# Fitting a nanobody to a charged site on a DUF4258 protein

The site on this DUF4258 domain-containing protein from Halomonadaceae posed a mixed chemical problem. Hydrophobic side chains and a histidine lay among acidic loops and arginines, so a binder had to cover nonpolar surface while accommodating charges of both signs.

Target sequence: MKRTAFCDRFQRPVQVTRHAAERMALRRISQEQLETLLEHGSIRHKDDVRLWIAMALAERQDNLVCAAVVLEDRLIVKTVMHHFPWEN

Starting nanobody: QVQLVESGGGLVQPGGSLRLSCAASGFSSLVVVMGWYRQAPGKQRELVARFYVGGITDYADSVKGRFTISGDNAKNTVYLQMNSLKPEDTAVYYCNAKSPRRRGSGGTEEYWGQGTQVTVSS

Modelled complex:
Amino acid sequence: MKRTAFCDRFQRPVQVTRHAAERMALRRISQEQLETLLEHGSIRHKDDVRLWIAMALAERQDNLVCAAVVLEDRLIVKTVMHHFPWEN
Amino acid sequence: QVQLVESGGGLVQPGGSLRLSCAASGFSSLVVVMGWYRQAPGKQRELVARFYVGGITDYADSVKGRFTISGDNAKNTVYLQMNSLKPEDTAVYYCNAKSPRRRGSGGTEEYWGQGTQVTVSS
Repeated sequence: MKRTAFCDRFQRPVQVTRHAAERMALRRISQEQLETLLEHGSIRHKDDVRLWIAMALAERQDNLVCAAVVLEDRLIVKTVMHHFPWEN
Repeated sequence: QVQLVESGGGLVQPGGSLRLSCAASGFSSLVVVMGWYRQAPGKQRELVARFYVGGITDYADSVKGRFTISGDNAKNTVYLQMNSLKPEDTAVYYCNAKSPRRRGSGGTEEYWGQGTQVTVSS
């Protein structure tokens, strides 16, 4: 049995889509790393509810790691990316 | 019934301070952004400050360094601390809030308060 993670930063439970879970497995991003990213990553808003959250995670060679999320009554993780550069 | 209630407006001398509050109630979805806009006579309504859940803030250039927006998510309340007030800050200040749509494309619904008058004059 696995409990739904809660993100204090957004005061919302975290929902990981099937697509995002598959991407996490491919990129070897753990649930713990995802939680760290969501709590502490730098945020850019695409719009009022769609965000990118990214940071360098310790002991990785493929930084930055980024989650694309939708902010509803849950924090919905739609996908994750690695080798993510912020666009300037 | 969604309601946004502003308070804290008034008359103040140049260089003075005011703190505006906006309490939100009646939302069926959690609020994702709250903010303040203002409208001076004969001008269009303009953004003053926004507070996103998660702690990101955004300010108009004309108020940076003088105004601070903050929020209390537990109380669905946003505050605007206005310091070093100038006559050009005279306006009606409106609270704004957005929440996710329950259905449809994932956009937001937008709500406005009734406004509170701020007057900066000698």

Numbering runs sequentially along each chain and follows no antibody scheme. All structures were computed, and every effect rests on a model's rating of the interface, with nothing measured. Each round mutated the parent sequence, the best design up to that point, and was compared with it.

## Leucine 30 to aspartate, tyrosine 52 to proline

Leu30 in CDR1 lay against target Arg12 and Asp73, with a backbone hydrogen bond to the latter, and Tyr52 in CDR2 rested on target His45. The pair was predicted to impair binding severely. No reliable complex emerged; repulsion from Asp73 or the loss of aromatic packing could have been responsible.

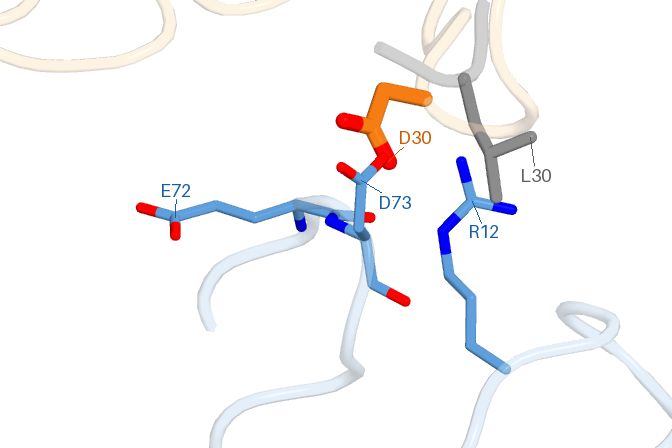
Leucine 30 to aspartate, overlaid on the parent pose, with the old side chain gray, the new one orange and target Arg12, Glu72 and Asp73 blue. Here and below, any dashes link polar atoms that lie close in one sampled model; the text follows the consensus of the predictions, so the two can differ.

## Leucine 30 to proline, arginine 103 to glycine

Binder Leu30 touched target Arg12 and Asp73, whereas Arg103 in CDR3 had no consistent partner. These mutations were predicted to improve binding and entered the parent sequence. Pro30 kept both neighbours and formed a backbone hydrogen bond to Arg12, while Gly103 stayed unengaged. Binder Ser29 gained a hydrogen bond to Asp73. Proline may have stiffened CDR1 usefully, though its effect was not isolated.

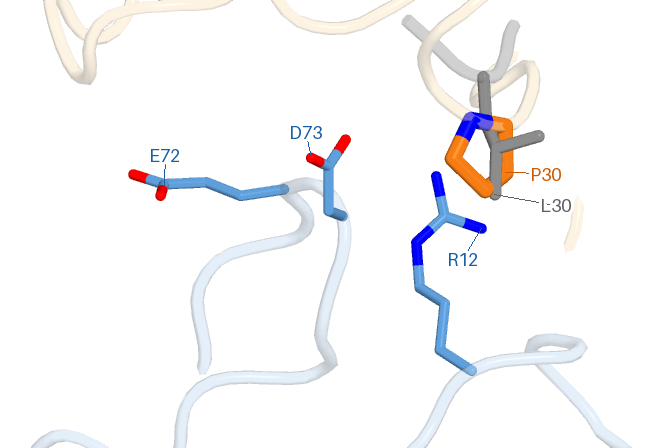
Leucine 30 to proline, beside target Arg12, Glu72 and Asp73.

## Valine 31 to serine, glycine 54 to asparagine, glycine 106 to asparagine

Binder Val31 had a backbone hydrogen bond to target Arg12. Gly54 in CDR2 grazed target Arg9, Phe10 and Ile43, and Gly106 in CDR3 brushed target Val49. The combination was predicted to impair binding greatly and left the nanobody's placement uncertain. Either glycine may have supplied necessary room or flexibility.

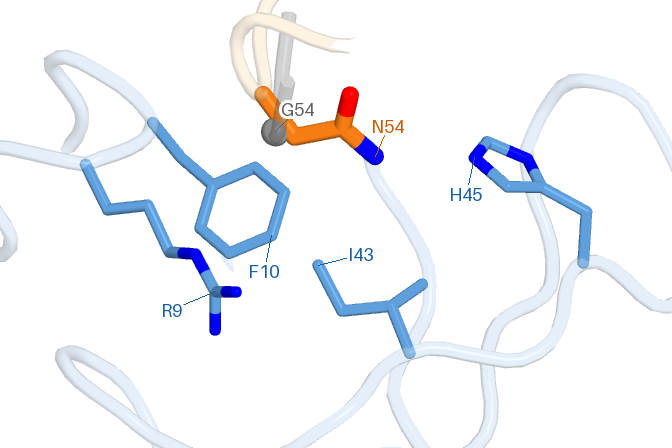
Glycine 54 to asparagine, near target Arg9, Phe10, Ile43 and His45.

## Valine 32 to leucine, isoleucine 56 to proline, proline 100 to leucine

Each binder loop was involved: Val32 contacted target Val49 and Leu71, Ile56 met target Ile43 and His45, and Pro100 met target Glu72. A large impairment of binding was predicted, with no dependable arrangement to inspect. Adding one proline and removing another may have reshaped the backbone.

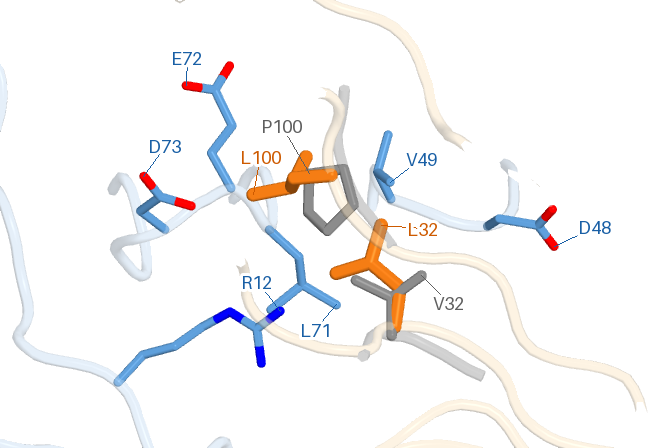
Proline 100 to leucine and valine 32 to leucine, overlaid on the parent pose near target Val49, Leu71 and Glu72.

## Serine 29 to valine, isoleucine 56 to glutamate, glycine 104 to tyrosine

Binder Ser29 hydrogen-bonded to target Asp73, Ile56 lay against target Ile43 and His45, and Gly104 in CDR3 was unengaged. This set was predicted to improve binding and was carried forward. Val29 nestled against target Glu72 and Asp73, while Tyr104 only skimmed Glu72. Glu56 retained the Ile43 contact and hydrogen-bonded to His45, suggesting that a carbon stem with a polar tip suited that pair. Binder Pro100 also reached target Val49.

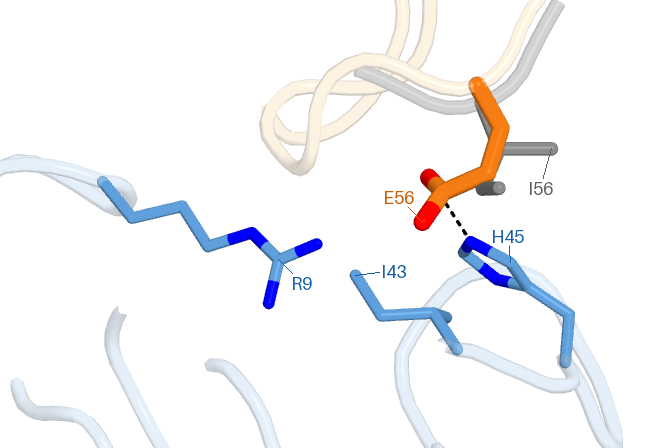
Isoleucine 56 to glutamate, with target Arg9, Ile43 and His45.

## Valine 32 to proline, proline 100 to aspartate, tyrosine 104 to valine

Binder Val32 and Pro100 together covered target Asp48, Val49, Leu71 and Glu72, and binder Tyr104 grazed Glu72. The mutations were predicted to impair binding sharply. No trustworthy complex resulted, perhaps because aspartate approached an acidic loop or proline distorted CDR1.

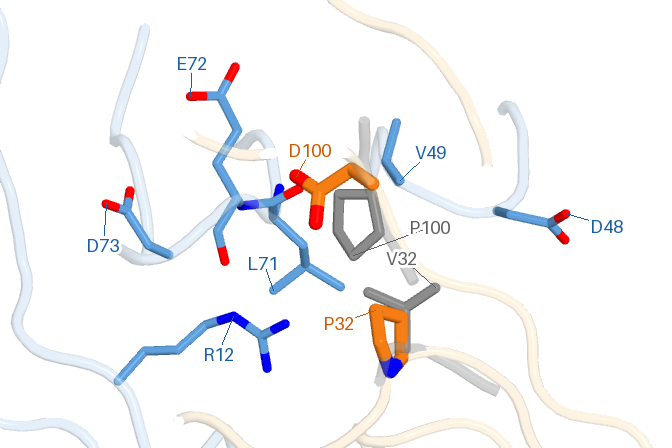
Valine 32 to proline and proline 100 to aspartate, overlaid on the parent pose near target Asp48, Val49, Leu71 and Glu72.

## Glutamate 56 to alanine, tyrosine 104 to glutamate

Binder Glu56 spanned target Ile43 and His45, while Tyr104 lightly touched target Glu72. Impaired binding was predicted. Ala56 made only glancing contact with His45, and Glu104 found no lasting partner. Alanine was probably too short, although the added CDR3 charge could also have mattered.

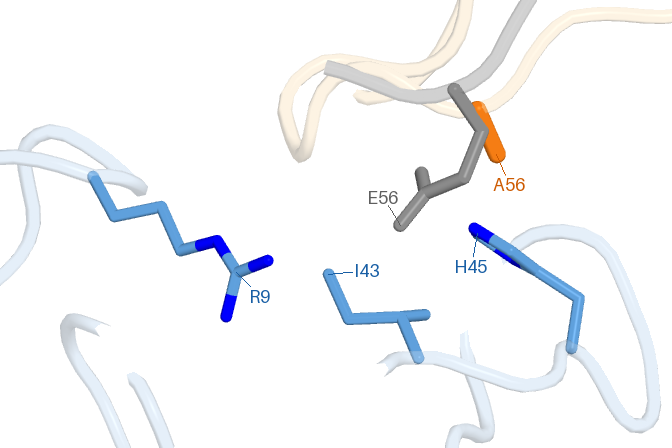
Glutamate 56 to alanine, with target Arg9, Ile43 and His45.

## Valine 29 to arginine, glutamate 56 to methionine

Binder Val29 sat against target Glu72 and Asp73, and Glu56 engaged target Ile43 and His45. Replacing both was predicted to impair binding. Arg29 formed a salt bridge with Asp73, and Met56 touched Ile43 and His45 without hydrogen bonding. Binder Gly54 also lost a backbone hydrogen bond to target Arg9. The new salt bridge apparently did not offset these losses.

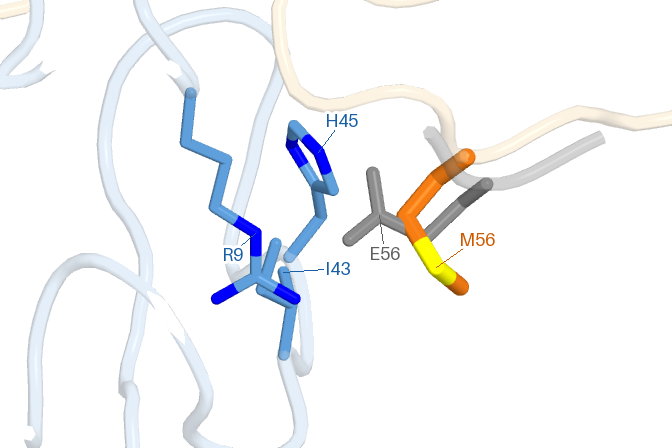
Glutamate 56 to methionine, with target Arg9, Ile43 and His45.

## Tyrosine 52 to threonine, lysine 98 to leucine

Binder Tyr52 leaned on target His45, and Lys98 in CDR3 formed a salt bridge with target Asp48. The prediction was a major impairment of binding, with no settled orientation. Losing the ring, the complementary charge or both was a plausible cause.

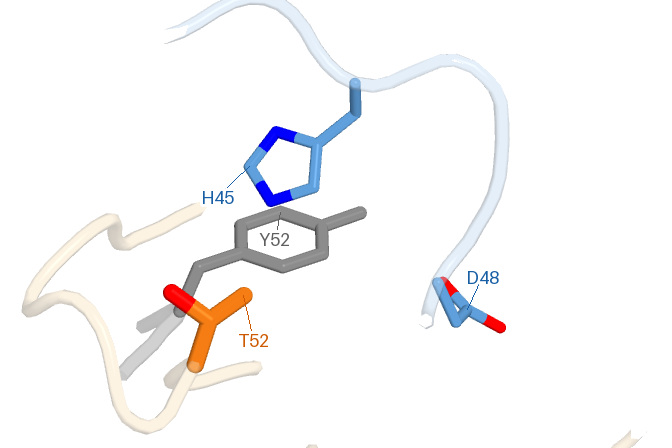
Tyrosine 52 to threonine, beside target His45 and Asp48.

## Valine 29 to phenylalanine, glycine 54 to methionine

Binder Val29 contacted target Glu72 and Asp73, while Gly54 had its backbone hydrogen bond to target Arg9. Enlarging both was predicted to impair binding heavily. The nanobody could not be placed reliably, so crowding remained only a possible explanation.

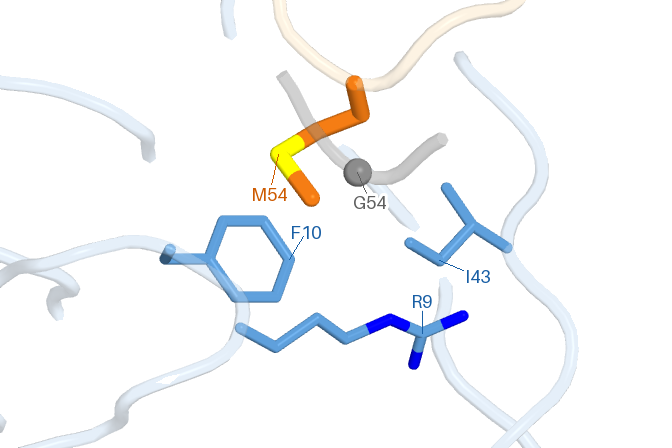
Glycine 54 to methionine, near target Arg9, Phe10 and Ile43.

## Proline 30 to alanine, glutamate 56 to aspartate, tyrosine 104 to phenylalanine

Binder Pro30 held target Arg12, Glu56 reached target Ile43 and His45, and Tyr104 skimmed target Glu72. Though chemically modest, the mutations were predicted to impair binding strongly, and the modelled geometry became unreliable. A looser CDR1 or aspartate's shorter reach may have contributed.

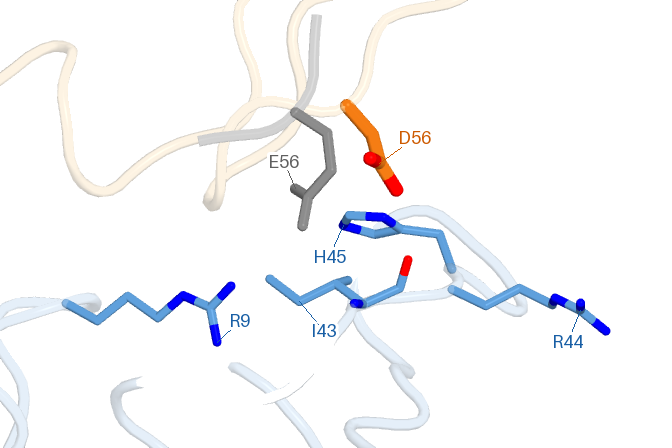
Glutamate 56 to aspartate, with target Arg9, Ile43, Arg44 and His45.

## Lysine 98 to tyrosine, proline 100 to leucine, glycine 106 to isoleucine

Within CDR3, Lys98 paired with target Asp48, Pro100 met target Val49 and Glu72, and Gly106 brushed target Asp47 and Val49. Severely impaired binding was predicted, without a credible docking arrangement. The missing positive charge and the extra bulk were both possible causes.

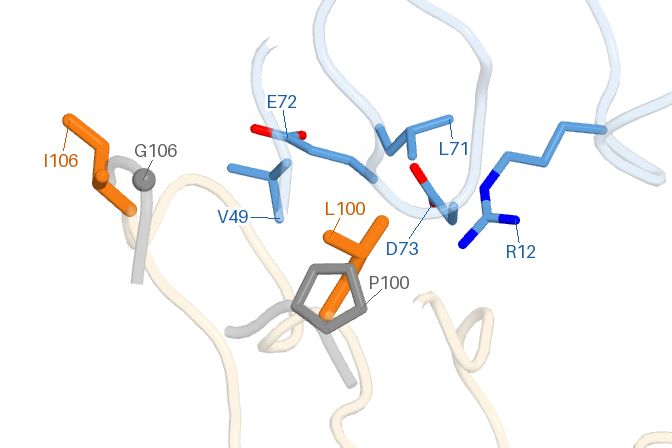
Proline 100 to leucine and glycine 106 to isoleucine, overlaid on the parent pose near target Val49, Leu71 and Glu72.

## Valine 31 to proline, tyrosine 52 to phenylalanine

Binder Val31 had a backbone hydrogen bond to target Arg12, and Tyr52 rested on target His45. The pair was predicted to improve binding and joined the parent sequence. Phe52 kept the His45 contact, suggesting that the hydroxyl was dispensable. Pro31 had no stable partner, but binder Val29 now reached Arg12, Pro30 shifted its packing to target Gln11, and Thr108 hydrogen-bonded to target Asp48. Consecutive prolines may have favoured a better loop shape.

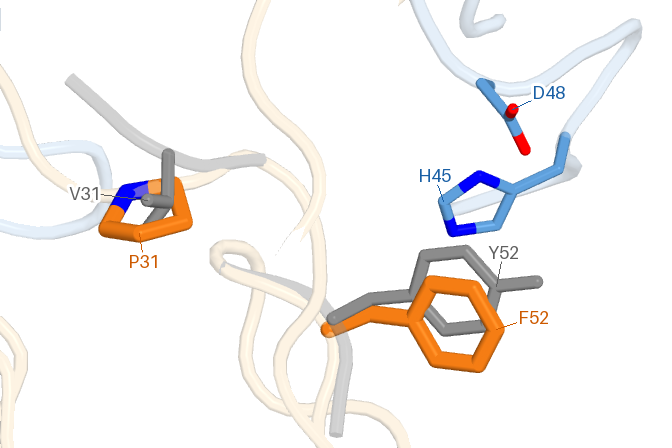
Tyrosine 52 to phenylalanine and valine 31 to proline, with target His45 and Asp48.

## Valine 29 to serine, glutamate 56 to serine

In this parent, Val29 touched target Arg12 and Asp73, and Glu56 lay on target Ile43, no longer showing its hydrogen bond. The two serines were predicted to impair binding substantially. Ser29 kept only Asp73, Ser56 scarcely reached target Ile43 and His45, and binder Thr108 left target Asp48. The smaller side chains probably covered too little surface.

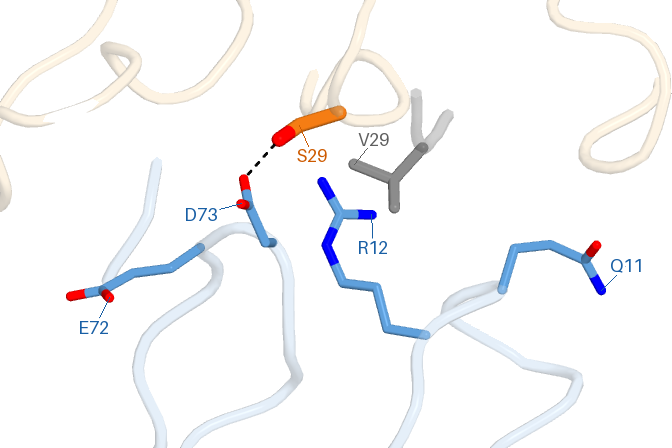
Valine 29 to serine, among target Gln11, Arg12, Glu72 and Asp73.

## Proline 100 to alanine, glycine 107 to glutamate

In CDR3, Pro100 contacted target Val49 and Glu72, and Gly107 grazed Val49. Predicted binding was essentially unchanged, and the parent was retained. Ala100 made only faint contacts, Glu107 had no steady partner, and binder Thr108 lost target Asp48. New packing of binder Val32 on target Val49 and binder Glu56 on target His45 may have compensated.

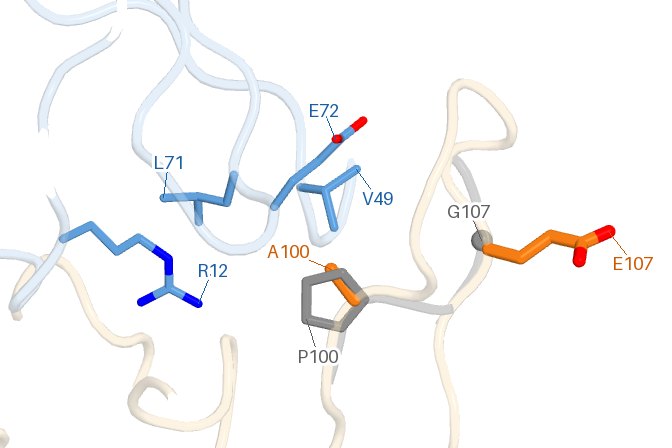
Proline 100 to alanine and glycine 107 to glutamate, near target Val49, Leu71 and Glu72.

## Proline 30 to glutamate, phenylalanine 52 to threonine, glutamate 56 to serine

Binder Pro30 engaged target Gln11 and Arg12, Phe52 met target His45, and Glu56 met target Ile43. Together the mutations were predicted to impair binding greatly. Glu30 kept only the backbone bond to Arg12, Thr52 still touched His45, and Ser56 lost Ile43. Hydrogen bonds from binder Gly54 and Thr108 disappeared, and gains such as binder Tyr104 bonding to target Gln15 seemingly could not compensate.

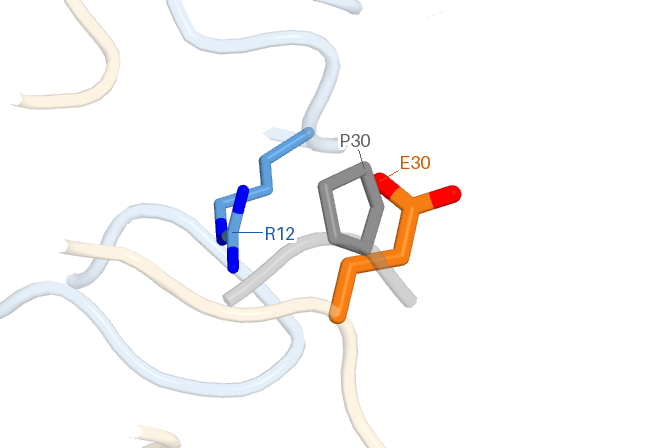
Proline 30 to glutamate beside target Arg12, with the parent overlaid on the new pose.

## Glycine 54 to serine, arginine 102 to lysine, serine 105 to histidine

Binder Gly54 had a backbone hydrogen bond to target Arg9. In CDR3, Arg102 formed a salt bridge with target Asp73, and Ser105 was unengaged. A large impairment of binding was predicted. Ser54 preserved the bond and added contact with target Phe10, but neither Lys102 nor His105 held the target, and binder Thr108 lost its bond to target Asp48. Lysine may have been unable to reproduce arginine's reach and geometry, although that mutation was not tested alone.

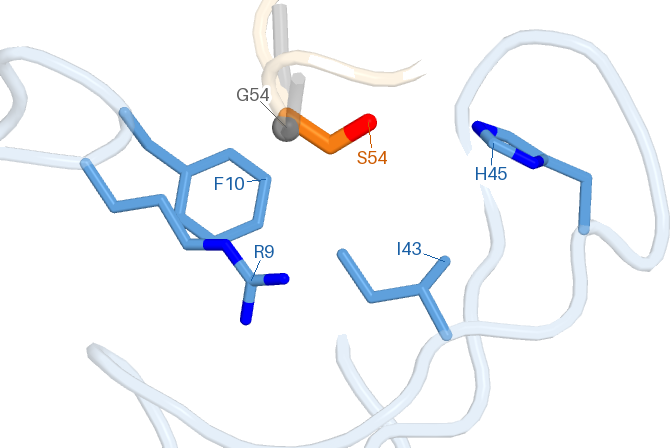
Glycine 54 to serine, near target Arg9, Phe10, Ile43 and His45.

## The accumulated mutations

The best design came from the thirteenth round and was predicted to bind far better than the start. It carried serine 29 to valine, leucine 30 to proline, valine 31 to proline, tyrosine 52 to phenylalanine, isoleucine 56 to glutamate, arginine 103 to glycine and glycine 104 to tyrosine.

Final nanobody: QVQLVESGGGLVQPGGSLRLSCAASGFSVPPVVMGWYRQAPGKQRELVARFFVGGETDYADSVKGRFTISGDNAKNTVYLQMNSLKPEDTAVYYCNAKSPRRGYSGGTEEYWGQGTQVTVSS

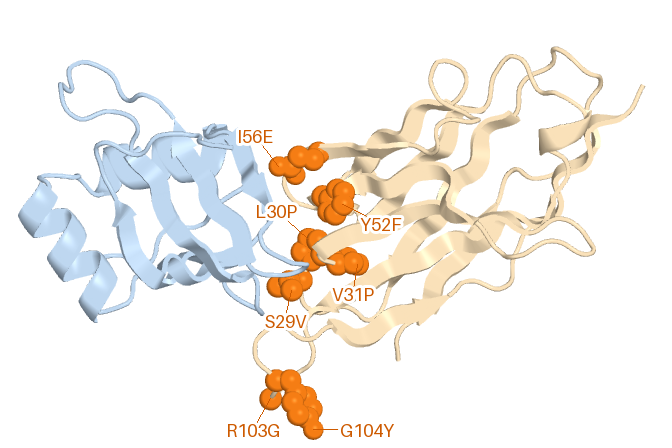
The final complex, with the target pale blue, the binder pale orange and side chains that differ from the start as orange spheres.

## What the target wanted

Because mutations always came in groups, preferences at single positions were inferences. The predictions favoured a nonpolar, proline-rich CDR1, with binder Val29 and Pro30 against target Gln11, Arg12 and Asp73. Binder Val32 and Val53 provided compact hydrophobic cover for target Leu71 and Phe10. CDR2 fared best with an aromatic ring at 52 for target His45, glycine at 54 beside target Arg9, and the long stem of glutamate at 56 along target Ile43.

In CDR3, the favoured design paired Lys98 and Arg102 with target Asp48 and Asp73, with support from binder Thr108, and position 100 accepted proline or alanine. The predictions argued against combinations that replaced either of those basic residues, enlarged position 54, removed the ring at 52, shortened position 56, or put leucine or aspartate at 100.